Q: A phenylalanine sits on a strand beside helices rich in charged residues, at a site on a DUF4325 domain-containing protein from Legionella. The target sequence, possibly a single domain, is: MKTSFKIQLKDLVNSNSSRSNAAKAFELIIECLNKYQSIEINLADVNFTPSVADEVIGKLAETLGASQFKEKIIVSNFSDAQMSLMRHVIGRRMSKKQTCRL

The starting design, an 81-residue minibinder, is: SSEAEKKARRLAFQFLDEVEEAESVEEIKKLFKKYKKKVKKALKEGKVSKEDSSLVMALFRARKRNAIEYKKKEEAKRRRQ

Co-folded model of the target and the binder:
């Protein structure tokens, strides 16, 4: 349980994928955190729609909380637009919880 | 649907567990082939959906890649001494 695990998000979420694929990817990532200290989520070439960003990244931040999300989730190979989208979906979910801001 | 999703996840995490204990690159490759066949059989038998099988195969490939990379780094480290 001290290794990290690198996943390319495009491999979990196809270009024609539904919201159910994003929700399934979220669940798989959460289960992987029972085995690994951290997960690197690589955004290269993924169709990073608002739905995918919210269902995977937003939901991970909400579920783990800001401290554990920052510690356990590494997001890589993102554009400025993708970063802005991630900040938006995280901020929206975290403000609803009235916990900490990201 | 629900039972198919459970089957797919079981296959995914069985592979992860077995690769965790693998001692060599060759063993990891054999495990990958074994589980690829299991997923293909489950798909042909209608026990998992095409969508679920694609997700499981993506996880298999990611885990295989990471595990082989780790083993090769350990081998290169020993050679350098």

How do they meet?

A: The binder's first helix faces the target's Glu27, Glu31, Cys32 and Lys35, while its third runs past the target's Lys24, Leu12 and that phenylalanine, Phe5. All structures and effects on binding here are computed, and none is measured.

Q: The first variant is E20D, in the binder's first helix, where Glu20 has no steady contact with the target. What happens?

A: Predicted binding is unchanged. Asp20 forms a salt bridge with the target's Lys35, but the binder's Asp17 already pairs with that lysine, so another acid may add little. The starting sequence remains the working design.

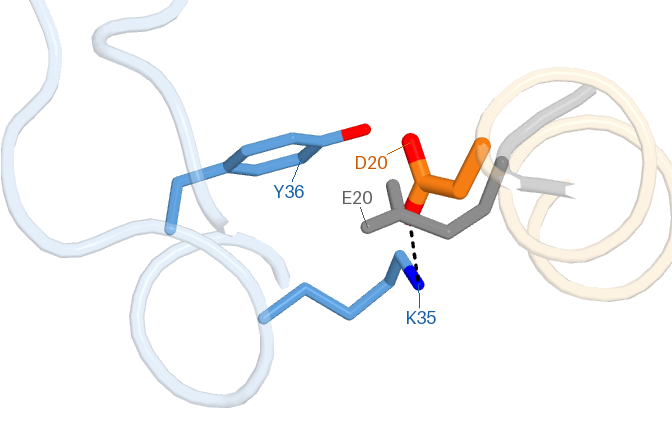
E20D near the target's Lys35 and Tyr36, with the old side chain gray, the new one orange and target residues blue. The close-ups each come from a single predicted structure, whose polar contacts are dashed; some don't hold up in repeat predictions, and the text doesn't count them.

Q: What about L59A? Leu59, in the third helix, rests against the target's Phe5.

A: The variant is a poorer predicted binder and is dropped. It cannot be placed reliably on the target, so its contacts are unknown. Alanine is probably too small to fill the hydrophobic space that leucine occupies.

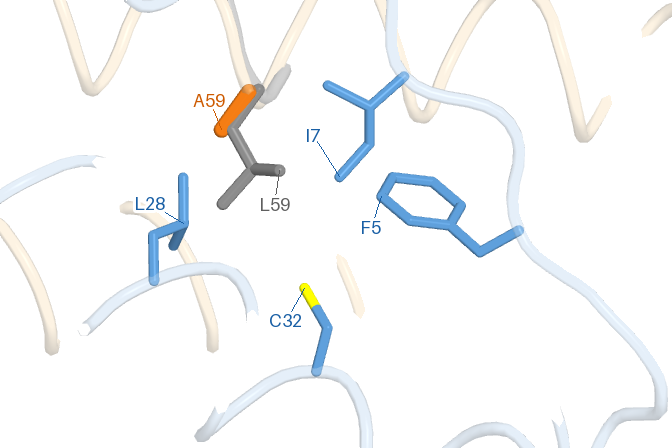
L59A with the target's Phe5, Ile7, Leu28 and Cys32.

Q: F13L and L55N come together. Phe13, in the first helix, lies against the target's Glu31, Cys32 and Lys35, and Leu55, in the third, against its Leu12 and Lys24.

A: Predicted affinity is lower, and neither is kept. No trustworthy arrangement of the complex emerges. Losing an aromatic ring could hurt, as could putting a short polar side chain beside a leucine, but this pair cannot separate the two.

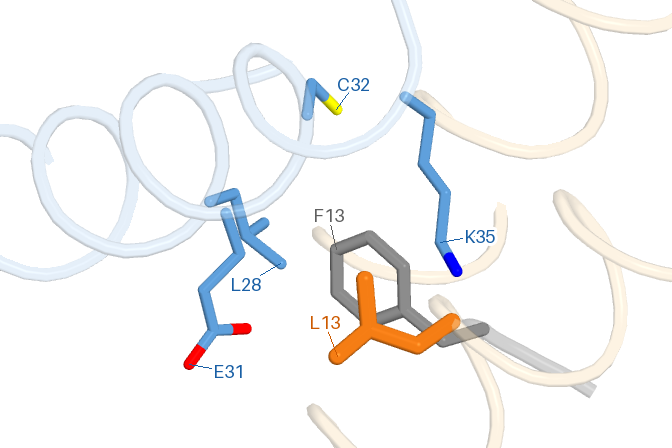
F13L with the target's Leu28, Glu31, Cys32 and Lys35.

Q: And L55W, which puts a large ring where the leucine meets the target's Leu12 and Lys24?

A: It comes out about level in the prediction and is not adopted. Trp55 hydrogen-bonds to the backbone of the target's Leu12 and leans on its Asn21 and Lys24. The binder shifts, losing the salt bridges from its Glu5 and Arg9 to the target's Lys24 and Glu27, while its Leu16 takes over from Leu59 at the target's Phe5. The gains and losses seem to cancel.

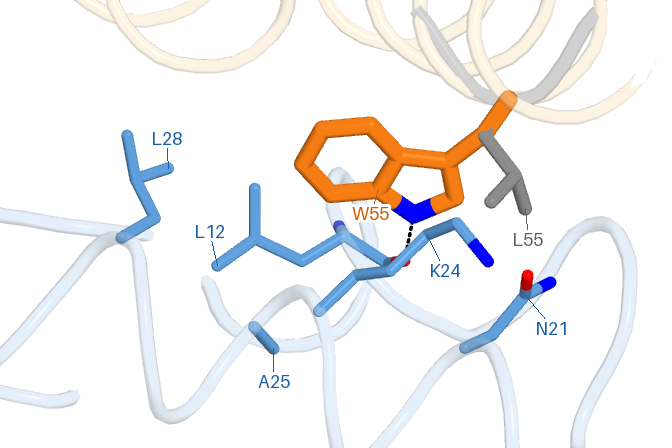
L55W with the target's Leu12, Asn21, Lys24, Ala25 and Leu28, the old binder overlaid on the new pose.

Q: How does E51L fare? Glu51, in the third helix, hydrogen-bonds to the target's Ser20 and touches its Asn21.

A: Predicted affinity stays much the same, so Glu51 remains. Leu51 nestles against the target's Ser20, Asn21 and Lys24. Either the hydrogen bond is worth little or the added packing makes up for it.

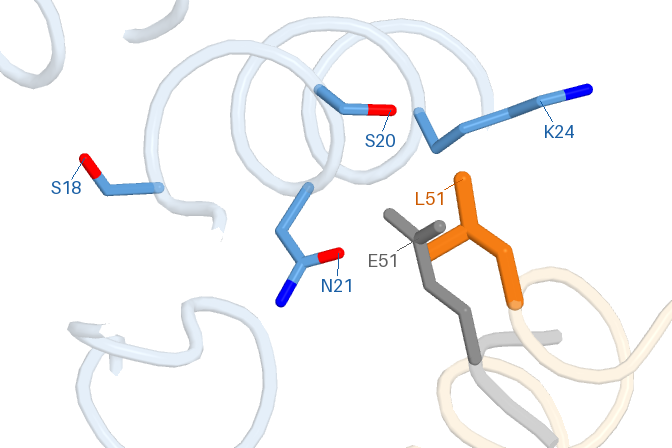
E51L with the target's Ser18, Ser20, Asn21 and Lys24.

Q: Next are E5Q and L55M together. The binder's Glu5, in the first helix, forms a salt bridge with the target's Lys24, and Leu55 touches that lysine and the target's Leu12.

A: Predicted binding is unchanged, and both are set aside. Gln5 hydrogen-bonds to the target's Glu27, while Met55 spreads over its Leu12, Lys24, Ala25 and Leu28. Flexible, nonpolar methionine appears a fair substitute for leucine, though opposing effects of the two mutations could be hidden.

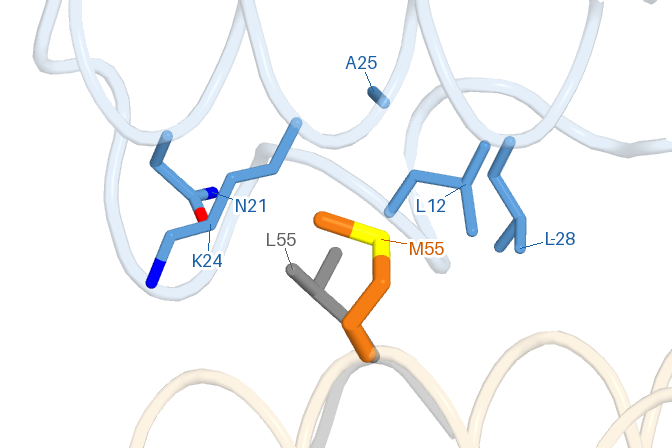
L55M with the target's Leu12, Asn21, Lys24, Ala25 and Leu28.

Q: E21K reverses a charge in the first helix, where the binder's Glu21 has no lasting contact with the target. What follows?

A: This is a better predicted binder and becomes the working design. Lys21 makes no steady contact either. Elsewhere, the binder's Leu55 reaches the target's Leu28, and its Glu5 loses the salt bridge to the target's Lys24. These contacts do not clearly explain the gain, which might arise from charge balance within the binder.

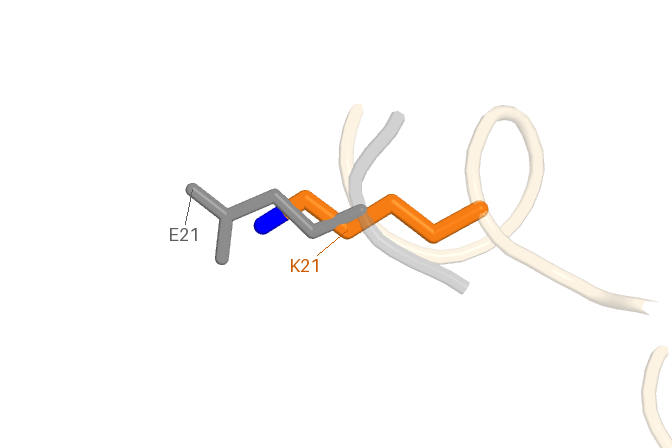
E21K, with no target residue near enough to be drawn.

Q: Leu55 now sits against the target's Leu12, Lys24 and Leu28. What does L55E do?

A: Predicted binding is sharply reduced, and the leucine stays. The complex is too uncertain for contacts to be read. Even with a lysine nearby, burying a carboxylate against the target's leucines would probably cost too much in lost hydration.

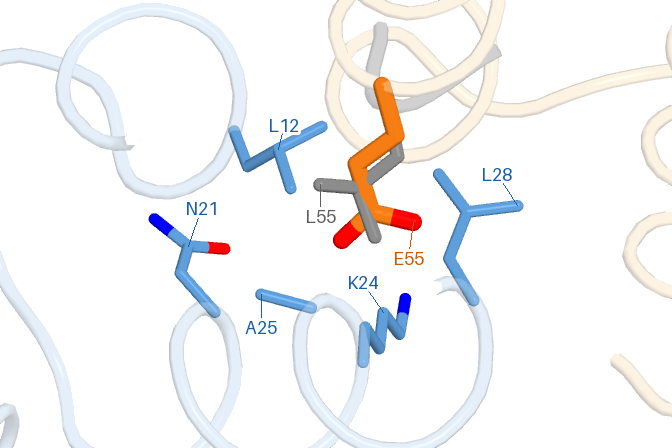
L55E with the target's Leu12, Asn21, Lys24, Ala25 and Leu28.

Q: R63G removes a side chain from the third helix. In the working design, Arg63 lies against the target's Phe5.

A: The variant comes out far ahead in the prediction and is carried forward. Gly63 only grazes that phenylalanine, but the binder's Leu16 now meets it, while Leu59 loses touch with it. The binder's Arg9 also reaches the target's Leu28, and Glu20 pairs with the target's Lys35, which Phe13 no longer touches. Glycine usually weakens a helix, so the likely benefit is that removing a bulky, charged side chain lets the first helix settle more favorably.

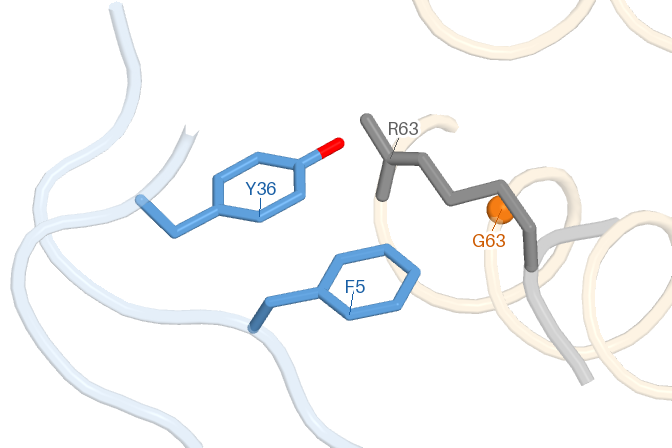
R63G with the target's Phe5 and Tyr36.

Q: What does E20D do in this setting, with Glu20 touching the target's Lys2 and forming a salt bridge with its Lys35?

A: Predicted affinity holds steady, and Glu20 is retained. Asp20 keeps the salt bridge but loses the target's Lys2, which the binder's Tyr70 picks up. Either length of acid seems to serve.

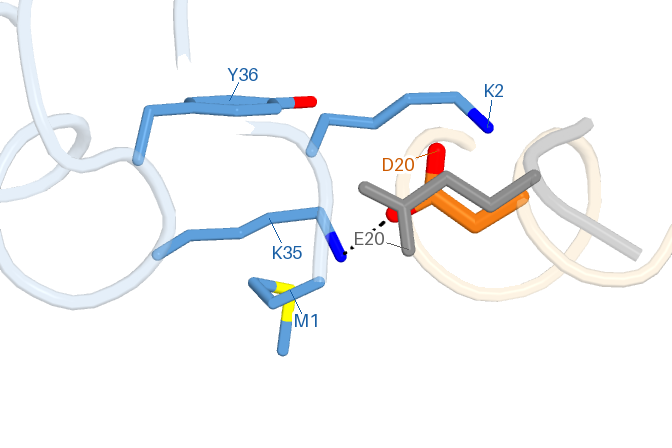
E20D with the target's Met1, Lys2, Lys35 and Tyr36.

Q: And E51Q? At this point Glu51 only brushes the target's Asn21 and Lys24.

A: It comes out neither ahead nor behind in the prediction, and is left out. Gln51 hydrogen-bonds to the target's Ser20 and Asn21 and rests on its Lys24. Such bonds may gain little because they replace bonds to water.

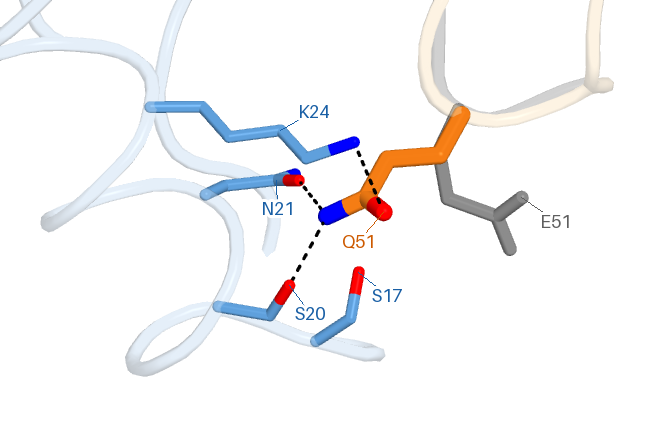
E51Q with the target's Ser17, Ser20, Asn21 and Lys24.

Q: Now comes F13L alone, where Phe13 covers the target's Glu31 and Cys32.

A: Predicted binding is reduced, so the phenylalanine stays. Leu13 touches the target's Glu31 but no longer Cys32, and the binder's Arg9 loses its salt bridge to that glutamate. The broad ring probably covers this patch in a way leucine cannot. It may also account for some of the loss with F13L and L55N together.

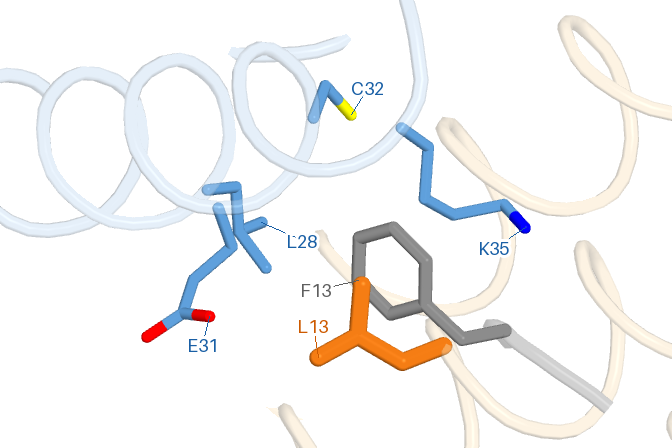
F13L with the target's Leu28, Glu31, Cys32 and Lys35.

Q: What of S2T, in the loop at the binder's start, where Ser2 has no regular contact with the target?

A: Predicted binding is unaffected, and the mutation is not kept. Thr2 also stays clear of the target, so its extra methyl group presumably has nothing to act on.

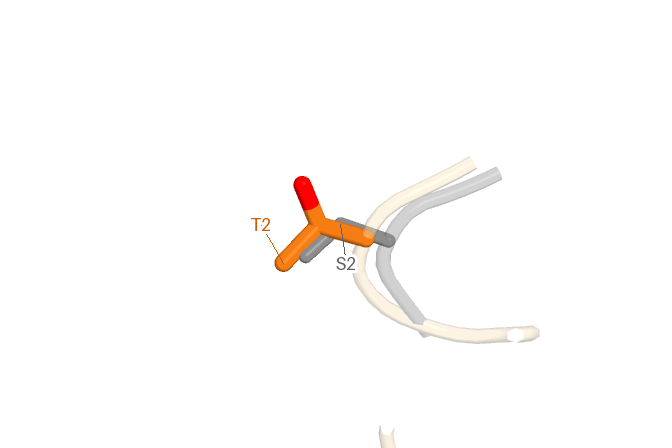
S2T, with no target residue within drawing range.

Q: L55K places a positive charge where Leu55 meets the target's Leu12, Lys24 and Leu28. What is the result?

A: Predicted affinity is about the same, and Leu55 remains. Lys55 hydrogen-bonds to the target's Asn21 and lies along its Lys24 and Leu28, while the binder's Asp52 loses its salt bridge to that lysine. A long hydrocarbon stem can plausibly stand in for leucine while the charged tip reaches a polar partner. Glutamate has less stem to offer, though it was tried on an earlier working design.

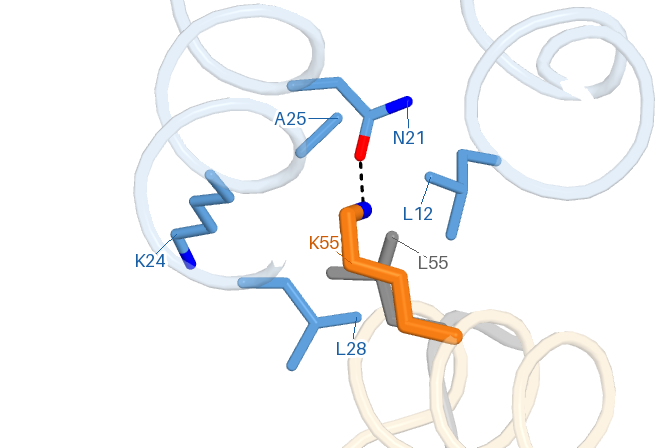
L55K with the target's Leu12, Asn21, Lys24, Ala25 and Leu28.

Q: E51Q is next paired with A58G. Glu51 lightly touches the target's Asn21 and Lys24, and Ala58, further along the third helix, rests on its Asp11.

A: Predicted binding is improved, and both join the working design. Gln51 lies against the target's Asn21 and Lys24 and hydrogen-bonds to each, while Gly58 just skims its Asp11 and Leu12. The binder's Leu59 trades the target's Leu28 for Cys32. Since E51Q alone makes no difference, the gain probably comes from A58G or the combination, perhaps because losing the methyl group lets the helix sit more snugly.

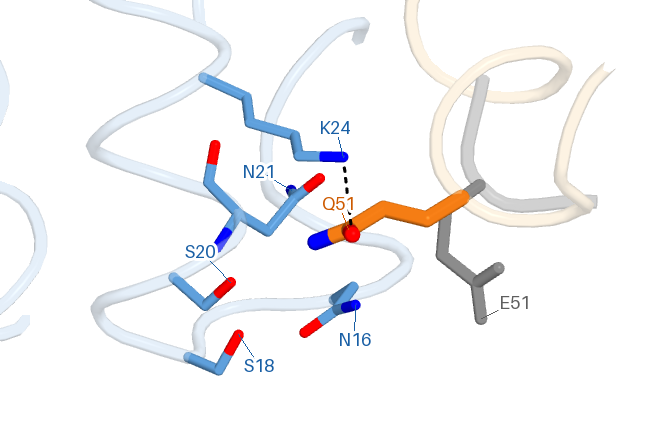
E51Q with the target's Asn16, Ser18, Ser20, Asn21 and Lys24.

Q: What about E3P, at the start of the first helix, where Glu3 makes no sustained contact with the target?

A: Predicted binding is unchanged, so Glu3 stays. Pro3 makes no steady contact either, and proline is generally tolerated in a helix's first turn.

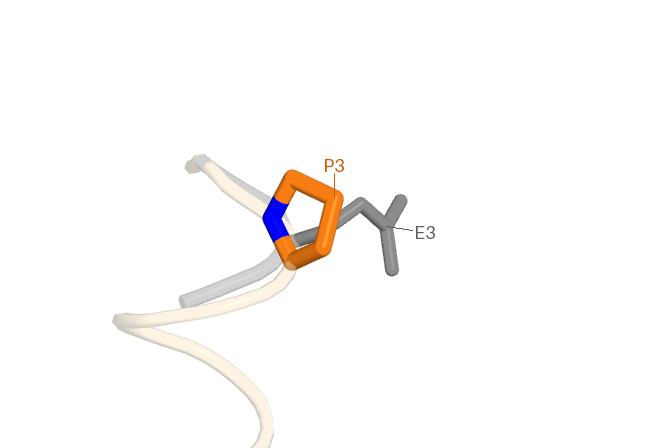
E3P, with no target residue close enough to show.

Q: Which design is best overall?

A: The one carrying E21K, E51Q, A58G and R63G. It is a far better predicted binder than the start, with a confidently modelled interface. Its sequence is: SSEAEKKARRLAFQFLDEVEKAESVEEIKKLFKKYKKKVKKALKEGKVSKQDSSLVMGLFRAGKRNAIEYKKKEEAKRRRQ

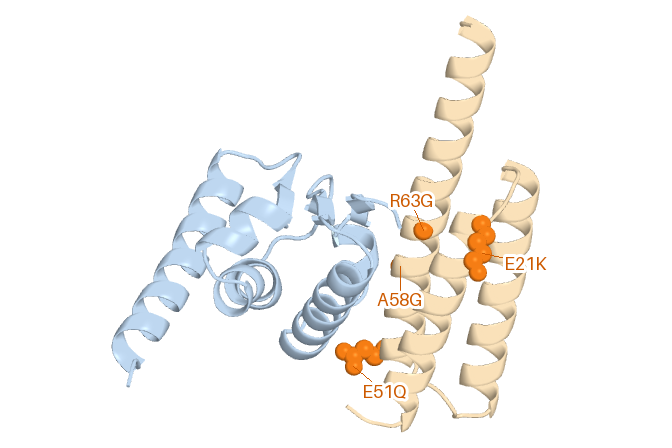
The whole final complex, with the target pale blue, the binder pale orange and side chains that differ from the start as orange spheres.

Q: What does this target want from a binder?

A: The predictions favor a nonpolar center: the binder's Phe13 over the target's Glu31 and Cys32, Leu59 beside that cysteine, and Leu55 against the target's Leu12, Lys24, Ala25 and Leu28. Position 55 also accepts tryptophan, lysine and, in a paired mutation, methionine, all with ample nonpolar surface. The target's Phe5 is covered by the binder's Leu16, Ala62 and Asn66.

Charged pairs surround this center in the model. The binder's Arg9 meets the target's Glu27 and Glu31, Asp17 and Glu20 meet the target's Lys35, Asp52 meets its Lys24, and Arg61 and Arg65 meet its Asp11. Most of these are not tested directly, and extra polar contacts at binder positions 20 and 51 bring no predicted gain alone.

The predictions also favor glycine over arginine at binder position 63, glycine at 58 alongside Gln51, and lysine at 21 for reasons that remain unclear. They argue against shrinking Phe13 or Leu59, and most strongly against glutamate at position 55.